Fitting an antibody to a charged face of a helix-turn-helix protein

A surface rich in lysine, arginine and asparagine poses a chemical problem for an antibody. These side chains are well solvated, and a binder that covers them must make up for the water it displaces. The target here, a helix-turn-helix domain protein from Planctomycetota, offers such a surface.

Target sequence: MALQNNSNSNEKTWPARPKNFPDLMTPTEAAMFLRLDQTGHTPKSAKRTLNYWRDNGFLNATKYARRVWFLKQELEKFLHKKTES

Starting antibody Fv: VH: EVQLQESGPSLVKPSQTLSLTCSVTGDSVTRGYWSWIRKFPGNKLEYMGYINPSGSTSYHPSLKSRISITRDTSKNQYYLQLNSVTTEDTATYYCARTGYDYWGQGTSVTVSS VL: DIVLTQSPATLSVTPGDSVSLSCRASQSVSSYLHWYQQKSHESPRLLIKYTDERASGIPSRFSGSGSGTDFTLSINSVETEDFGMYFCQQSGGDPYTFGGGTKLEIK

Computed backbone of the complex, before any changes:
């Protein structure tokens, strides 16, 4: 395991999981919130999965401060829709 | 299979409102980002705006005072209104779904007296 | 607004040549950069989405690369059906914007 500065270059390894997820998440944080880091995804493939969900209207992103973010509330809504009723 | 089809007038007089309809089959207009894009003479493309899954819109700043994108989920259609048109609005207008290769055939609109 | 600057404006090549088309963003769009082809009298055709993901049905001679502000569309061994206009488009910020296009033409 290489020890690296935790930059936003997530092509090969996941950064440490946050102990507390913020209300406004980067794509990498959103992927870990959804536990994609624990389902066999690389950081790159997880971002592609988030893009797929956005493109199909399953998940809304927030564009703010020149970046793409995900609100915790939107991720929770997404998980609720995935829950059998 | 998803299909998009533009409909509306081919000729509009200056100062009038251009109204176009995009009819969608094979997918719901409540899923994804549904866009209006136009091509000017000279092969320049302009992303006019979109409506997202929540019904929120985003518009090109140069059009913000004149443009409206809306949808009717019961008819599975979305619409473009462009107010106060001038000859500079002459273009081919496309409806499209962002992120997929789903485009209408385009409709040519001429703004002329 | 995020301005996308495409270069060159025109690229004249012989079938069989390999080419690269540039798209530079005025600010970072992360990986949210897409490439379209448009031939005369046709609707635009999505080639590459999210920097490097080929759209369905796109031949492997098309590839994309880059990140942030600097993006490239590569066409390995240009075929006669590849001539036409190429546009980049970003979805990293609102409003979405297109580049001015690169015309790929036969030499």
């Amino acid at each position: 395991m290489a020890l690296q500065n935790n930059s936003n270059s997530n092509e090969k390894t996941w950064p440490a999981r946050p102990k507390n997820f913020p209300d406004l998440m980067t794509p990498t944080e959103a992927a870990m919130f959804l536990r994609l880091d624990q389902t066999g995804h690389t950081p790159k493939s997880a971002k592609r999965t988030l893009n797929y969900w956005r493109d199909n209207g399953f998940l809304n992103a927030t564009k703010y401060a020149r970046r793409v973010w995900f609100l915790k509330q939107e991720l929770e809504k997404f998980l609720h829709k995935k829950t059998e009723s | 299979e998803v299909q998009l089809q533009e409909s509306g007038p081919s000729l509009v007089k200056p100062s009038q409102t251009l109204s176009l309809t995009c009819s969608v089959t094979g997918d719901s207009v409540t899923r994804g980002y549904w866009s209006w894009i136009r091509k000017f003479p000279g092969n320049k493309l302009e992303y006019m705006g979109y409506i997202n899954p929540s019904g929120s819109t985003s518009y090109h700043p140069s059009l913000k005072s004149r443009i409206s994108i809306t949808r009717d989920t019961s008819k599975n259609q979305y619409y473009l209104q462009l107010n106060s048109v001038t000859t500079e609005d002459t273009a081919t207008y496309y409806c499209a779904r962002t992120g997929y290769d789903y485009w209408g055939q385009g409709t040519s609109v001429t703004v002329s007296s | 607004d995020i301005v996308l600057t495409q270069s060159p404006a025109t690229l004249s090549v012989t079938p069989g040549d390999s080419v690269s088309l540039s798209c530079r963003a005025s600010q970072s769009v992360s990986s949210y950069l897409h490439w379209y082809q448009q031939k005369s009298h046709e609707s635009p055709r999505l080639l590459i989405k999210y920097t490097d993901e080929r759209a369905s049905g796109i031949p492997s001679r098309f590839s994309g690369s880059g990140s942030g502000t600097d993006f490239t569309l590569s066409i390995n061994s240009v075929e006669t059906e590849d001539f036409g206009m190429y546009f980049c488009q970003q979805s990293g910020g609102d409003p979405y914007t297109f580049g001015g296009g690169t015309k790929l033409e036969i030499k």

All structures and binding outcomes here are predicted by computation, and none has been measured. Antibody residues carry H: or L: for the heavy or light chain and are numbered sequentially along each chain, while target residues have no prefix. Each mutant is made from and compared with the reference, the best design so far.

In the starting model, the light chain meets the target's helical residues K44, R48, N51 and D55, along with K63, R66 and V68. The heavy chain lies against D55 to G57 and also hydrogen-bonds to K63.

The first mutant is H:R31K/H:R97P/H:G99D/H:Y100P. In CDR-H3, H:R97 hydrogen-bonds to the backbone of D55, H:G99 grazes D55, and H:Y100 rests against D55 and N56, hydrogen-bonding to the latter. H:R31 only brushes N56 to F58. Predicted binding is greatly reduced, and the model finds no reliable pose. The prolines cannot supply the old hydrogen bonds, and the new aspartate may repel D55, but the four effects cannot be separated.

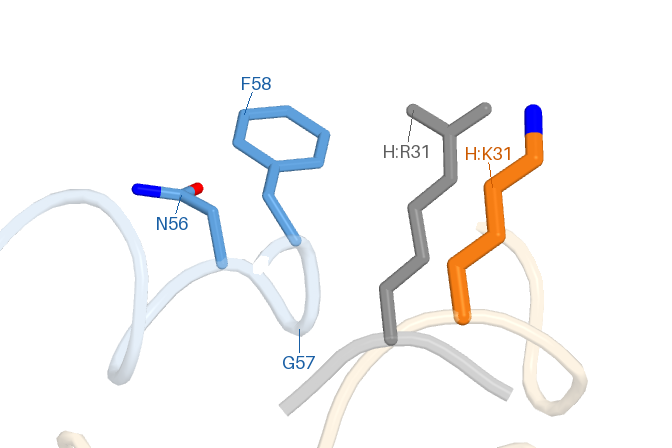
H:R31K near target N56, G57 and F58, overlaid on the reference pose, with the old side chain gray, the new one orange and target residues blue. Only one of the repeated predictions is pictured each time, with dashes for its possible hydrogen bonds; the description keeps to bonds found in a majority of the models.

L:Y32G removes a CDR-L1 ring that lies against V68. The mutant scores far below the reference and has no convincing docked position. V68 is a rare nonpolar patch on this face, and covering it is probably valuable, although glycine may also loosen the loop.

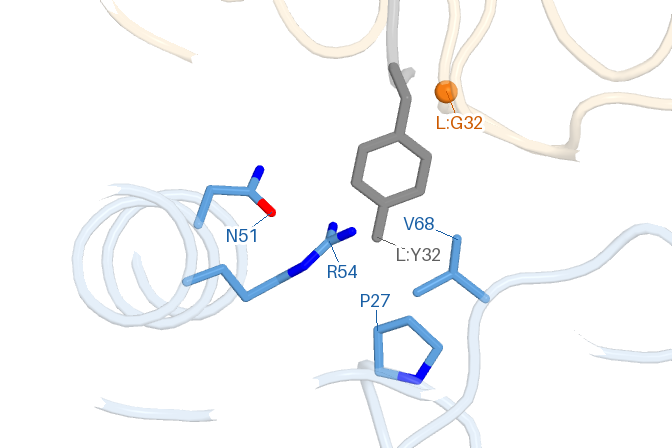
L:Y32G with target P27, N51, R54 and V68.

H:G99Y/H:Y100H/L:Y32Q/L:Y50L changes the glycine beside D55 and the tyrosines at D55 and N56 (H:Y100) and at V68 (L:Y32). It also replaces L:Y50, which leans on N51 and D55 and hydrogen-bonds to D55. This is a much poorer predicted binder, with no dependable pose. The change at L:32 could be enough, given the previous result, but any of the others may contribute.

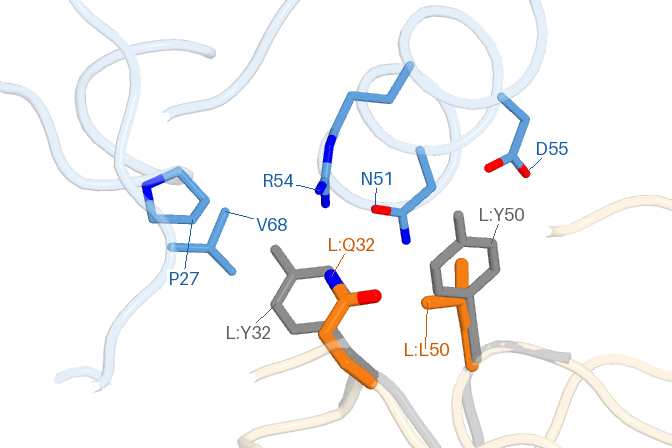
L:Y50L and L:Y32Q, overlaid on the reference pose, with target P27, N51, R54, D55 and V68.

H:P53R/H:R97F replaces the CDR-H2 proline that sits against G57 and the arginine that bonds to the D55 backbone. The modelled interaction gets weaker, and the placement becomes uncertain. Phenylalanine cannot donate that hydrogen bond, and a new arginine may be unwelcome near a basic target. Either could be responsible.

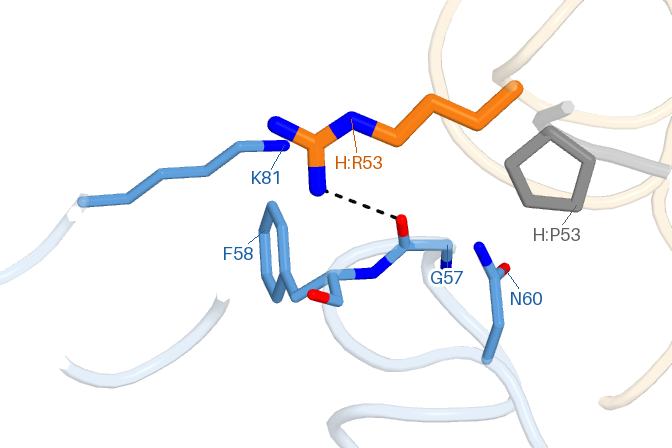
H:P53R with target G57, F58, N60 and K81.

In H:R31K/H:G32A/L:Y50A/L:D94S, the heavy-chain positions have only glancing contact with the stretch from R54 to F58. L:Y50 bonds to D55, and L:D94 forms a salt bridge with K63. By the model, this mutant is far less likely to bind, and no pose is trustworthy. Losing the two light-chain interactions is the likeliest cause, though neither is tested alone here.

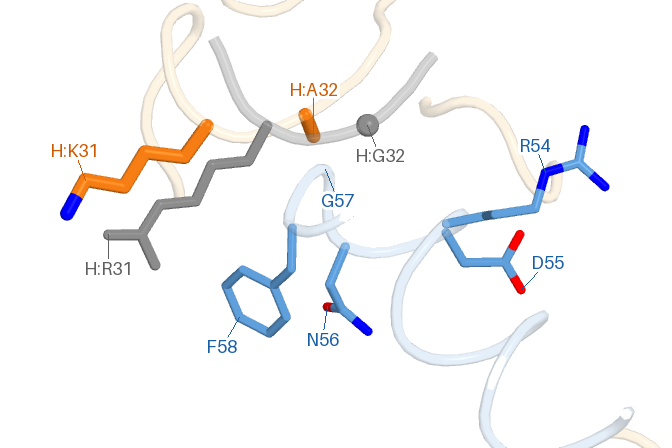
H:R31K and H:G32A, overlaid on the reference pose, with target R54, D55, N56, G57 and F58.

L:G93D adds a side chain at a CDR-L3 position with no steady contact. Predicted binding is improved, and the mutant becomes the reference. The aspartate settles against R66, while H:Y100 loses its contact with D55. No salt bridge to R66 appears, so the gain may come from added contact surface or a less flexible loop.

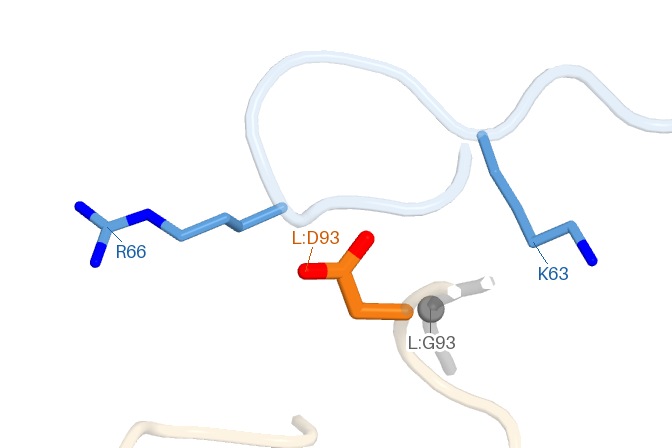
L:G93D with target K63 and R66.

L:D52T alters the CDR-L2 aspartate that forms salt bridges with K44 and R48. The mutant scores far below the reference, and the model cannot place it with confidence. These basic residues lie one helical turn apart, where a single carboxylate can reach both. Neutral threonine presumably leaves their charge unbalanced.

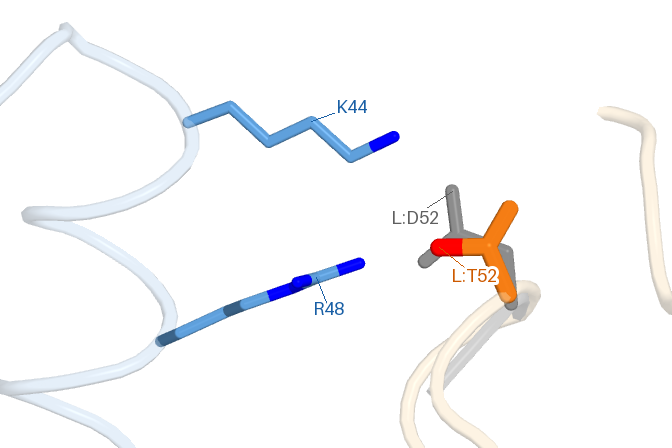
L:D52T, overlaid on the reference pose, with target K44 and R48.

L:Q27W replaces a CDR-L1 glutamine that lies against R66 and hydrogen-bonds to it. The modelled interaction gets stronger, and the mutation is carried forward. Tryptophan keeps the contact but gives up the hydrogen bond. A broad aromatic ring is a good partner for arginine's flat, charged end, and probably offers more than an exposed hydrogen bond that water can replace.

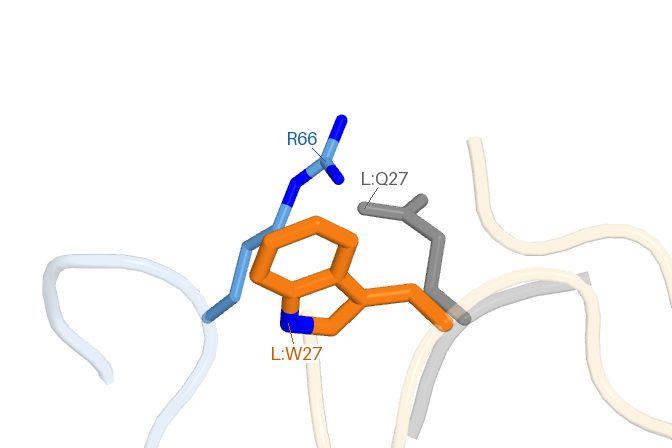
L:Q27W with target R66.

H:P53S/L:S31D changes the proline at G57 and a CDR-L1 serine that has no steady contact. The result is a better predicted binder and the new reference. H:S53 hydrogen-bonds to N60, and L:D31 lies against K47 and forms a salt bridge with it. L:S30 also gains a hydrogen bond to K47, and L:Y32 now touches that lysine. Engaging K47 is an attractive explanation, but the two mutations share the credit.

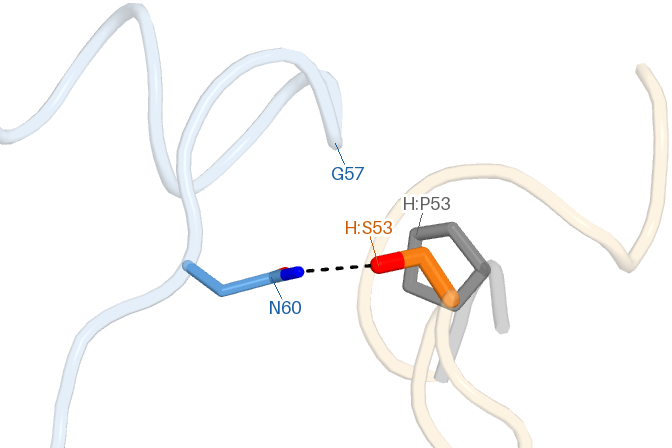
H:P53S with target G57 and N60.

L:G92K puts lysine in place of a CDR-L3 glycine that skims R66, R67 and V68. Predicted binding is reduced. The lysine does contact R66 and hydrogen-bond to its backbone, but L:D93 loses R66 and L:S30 loses its bond to K47. A long, positive side chain beside two target arginines probably costs more than its new contacts return.

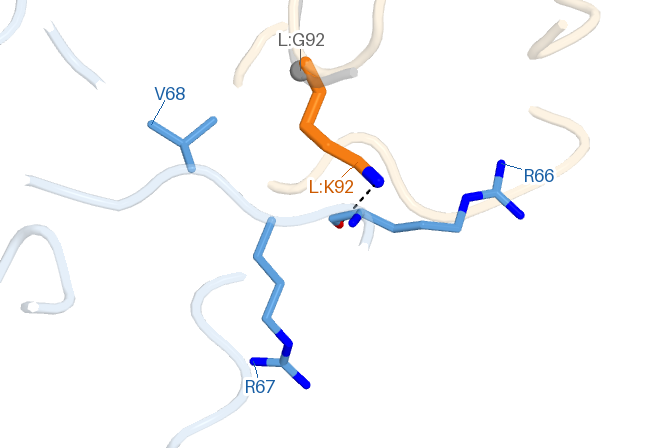
L:G92K with target R66, R67 and V68.

H:G32L/H:G99Y enlarges two glycines, the first in light contact with R54 to G57 and the second with D55. The mutant is less likely to bind, by the model. H:L32 meets N56, H:Y99 lies against R54 and D55 and hydrogen-bonds to R54, and L:K49 gains a salt bridge with D55. However, the hydrogen bonds from H:Y50 to K63 and from H:S53 to N60 disappear. The extra bulk may shift the heavy chain, so that local gains are paid for elsewhere.

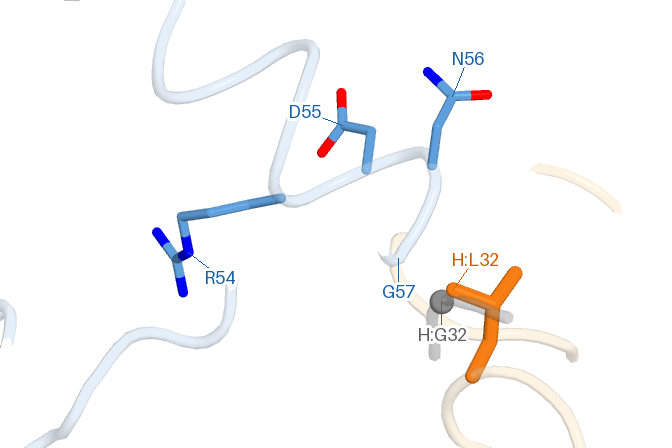
H:G32L with target R54, D55, N56 and G57.

L:Y32K/L:D52W replaces the tyrosine now touching K47 and V68 and the aspartate paired with K44. The modelled interaction gets much weaker, with no credible pose. Both positions have already proved sensitive alone, and this pair also makes the antibody more positive opposite a basic helix.

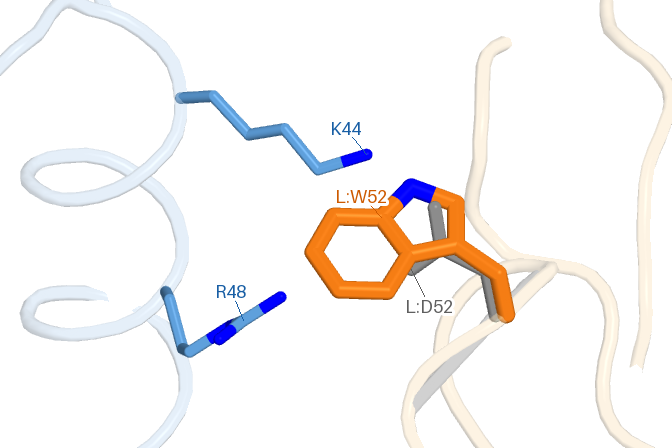
L:D52W, overlaid on the reference pose, with target K44 and R48.

H:R31S/H:W34R/H:T98Q/L:G92N acts on positions with little hold on the target. H:R31 brushes N56 and G57, L:G92 skims R66 to V68, and H:W34 and H:T98 make no steady contact. The mutant scores above the reference and replaces it. L:N92 hydrogen-bonds to the R66 backbone, H:S31 and H:Q98 graze N56 and D55 respectively, and H:R34 stays out of steady contact. The bonds from H:S53 to N60 and L:S30 to K47 are lost. Asparagine reaches the same backbone as lysine did without adding charge, which may help, but its contribution is not isolated.

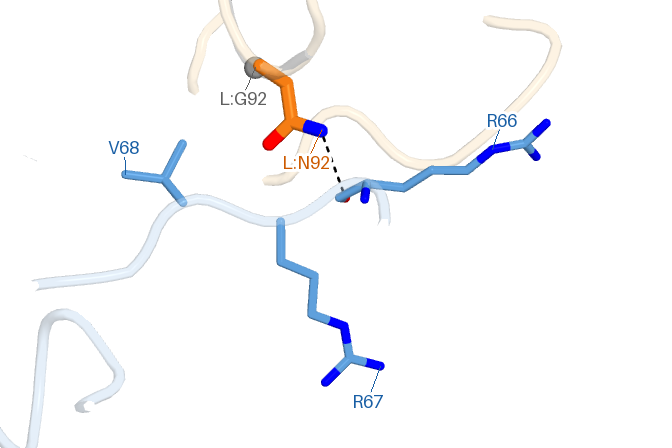
L:G92N with target R66, R67 and V68.

L:D93N removes the charge from the aspartate resting against R66. Predicted binding is essentially unchanged, and the reference keeps its aspartate. Asparagine makes the same contact, suggesting that the earlier gain over glycine owes more to shape or loop stiffness than to charge.

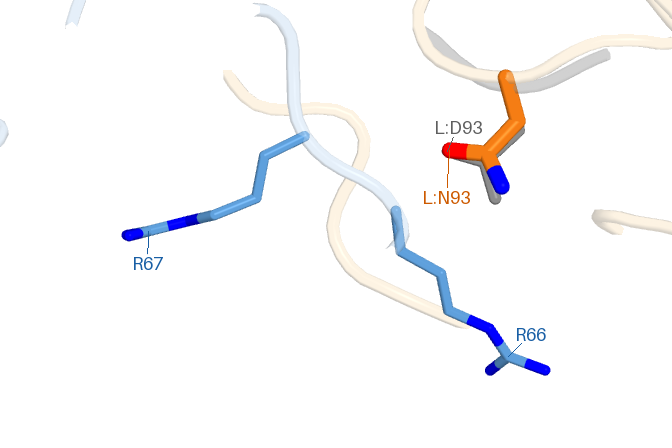
L:D93N with target R66 and R67.

L:Y50F deletes just the hydroxyl from the tyrosine that lies on N51 and D55 and hydrogen-bonds to D55. The mutant is a far poorer predicted binder, and the model no longer settles on a pose. Since the ring remains, the bond to D55 appears crucial. This also fits the large predicted losses in the mutants carrying leucine or alanine here.

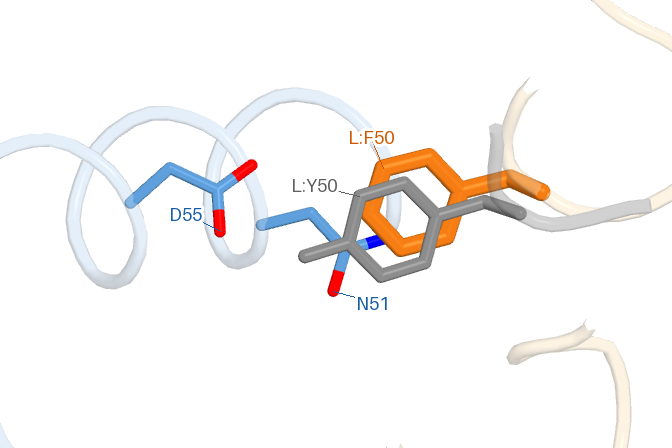
L:Y50F, overlaid on the reference pose, with target N51 and D55.

The best design overall carries H:R31S/H:W34R/H:P53S/H:T98Q and L:Q27W/L:S31D/L:G92N/L:G93D. It scores far above the starting antibody, with a confidently predicted interface.

Final antibody Fv: VH: EVQLQESGPSLVKPSQTLSLTCSVTGDSVTSGYRSWIRKFPGNKLEYMGYINSSGSTSYHPSLKSRISITRDTSKNQYYLQLNSVTTEDTATYYCARQGYDYWGQGTSVTVSS VL: DIVLTQSPATLSVTPGDSVSLSCRASWSVSDYLHWYQQKSHESPRLLIKYTDERASGIPSRFSGSGSGTDFTLSINSVETEDFGMYFCQQSNDDPYTFGGGTKLEIK

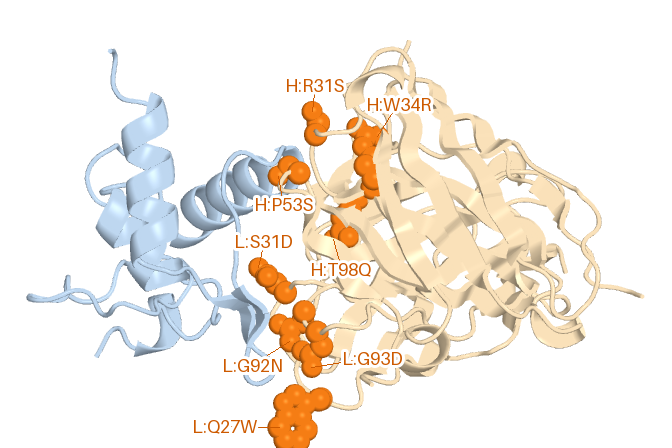
The final complex, with the target pale blue, the antibody pale orange and side chains that differ from the start shown as orange spheres.

The predictions favor a binder that meets this target's basic helix with carboxylates and aromatic rings. The clearest needs are aspartate at L:52 for K44 and R48, tyrosine with its hydroxyl at L:50 for D55, and the ring of L:Y32 over V68 and K47. In the final model, L:D31 also pairs with K47 and L:E53 with R48. At R66, the predictions favor tryptophan at L:27 and a compact side chain, acidic or neutral, at L:93, while L:N92 bonds to the backbone.

Other contacts are worth keeping, though none is tested alone. K63 is held by L:D94 and the tyrosines H:Y50 and L:Y96. The D55 to G57 segment takes hydrogen bonds from H:R97, H:Y100 and H:S53, the last now reaching the G57 backbone. The predictions argue against lysine at L:92, enlarging H:G32 and H:G99 together, and trading away the central tyrosines or the aspartate at L:52, even for a side chain of similar shape.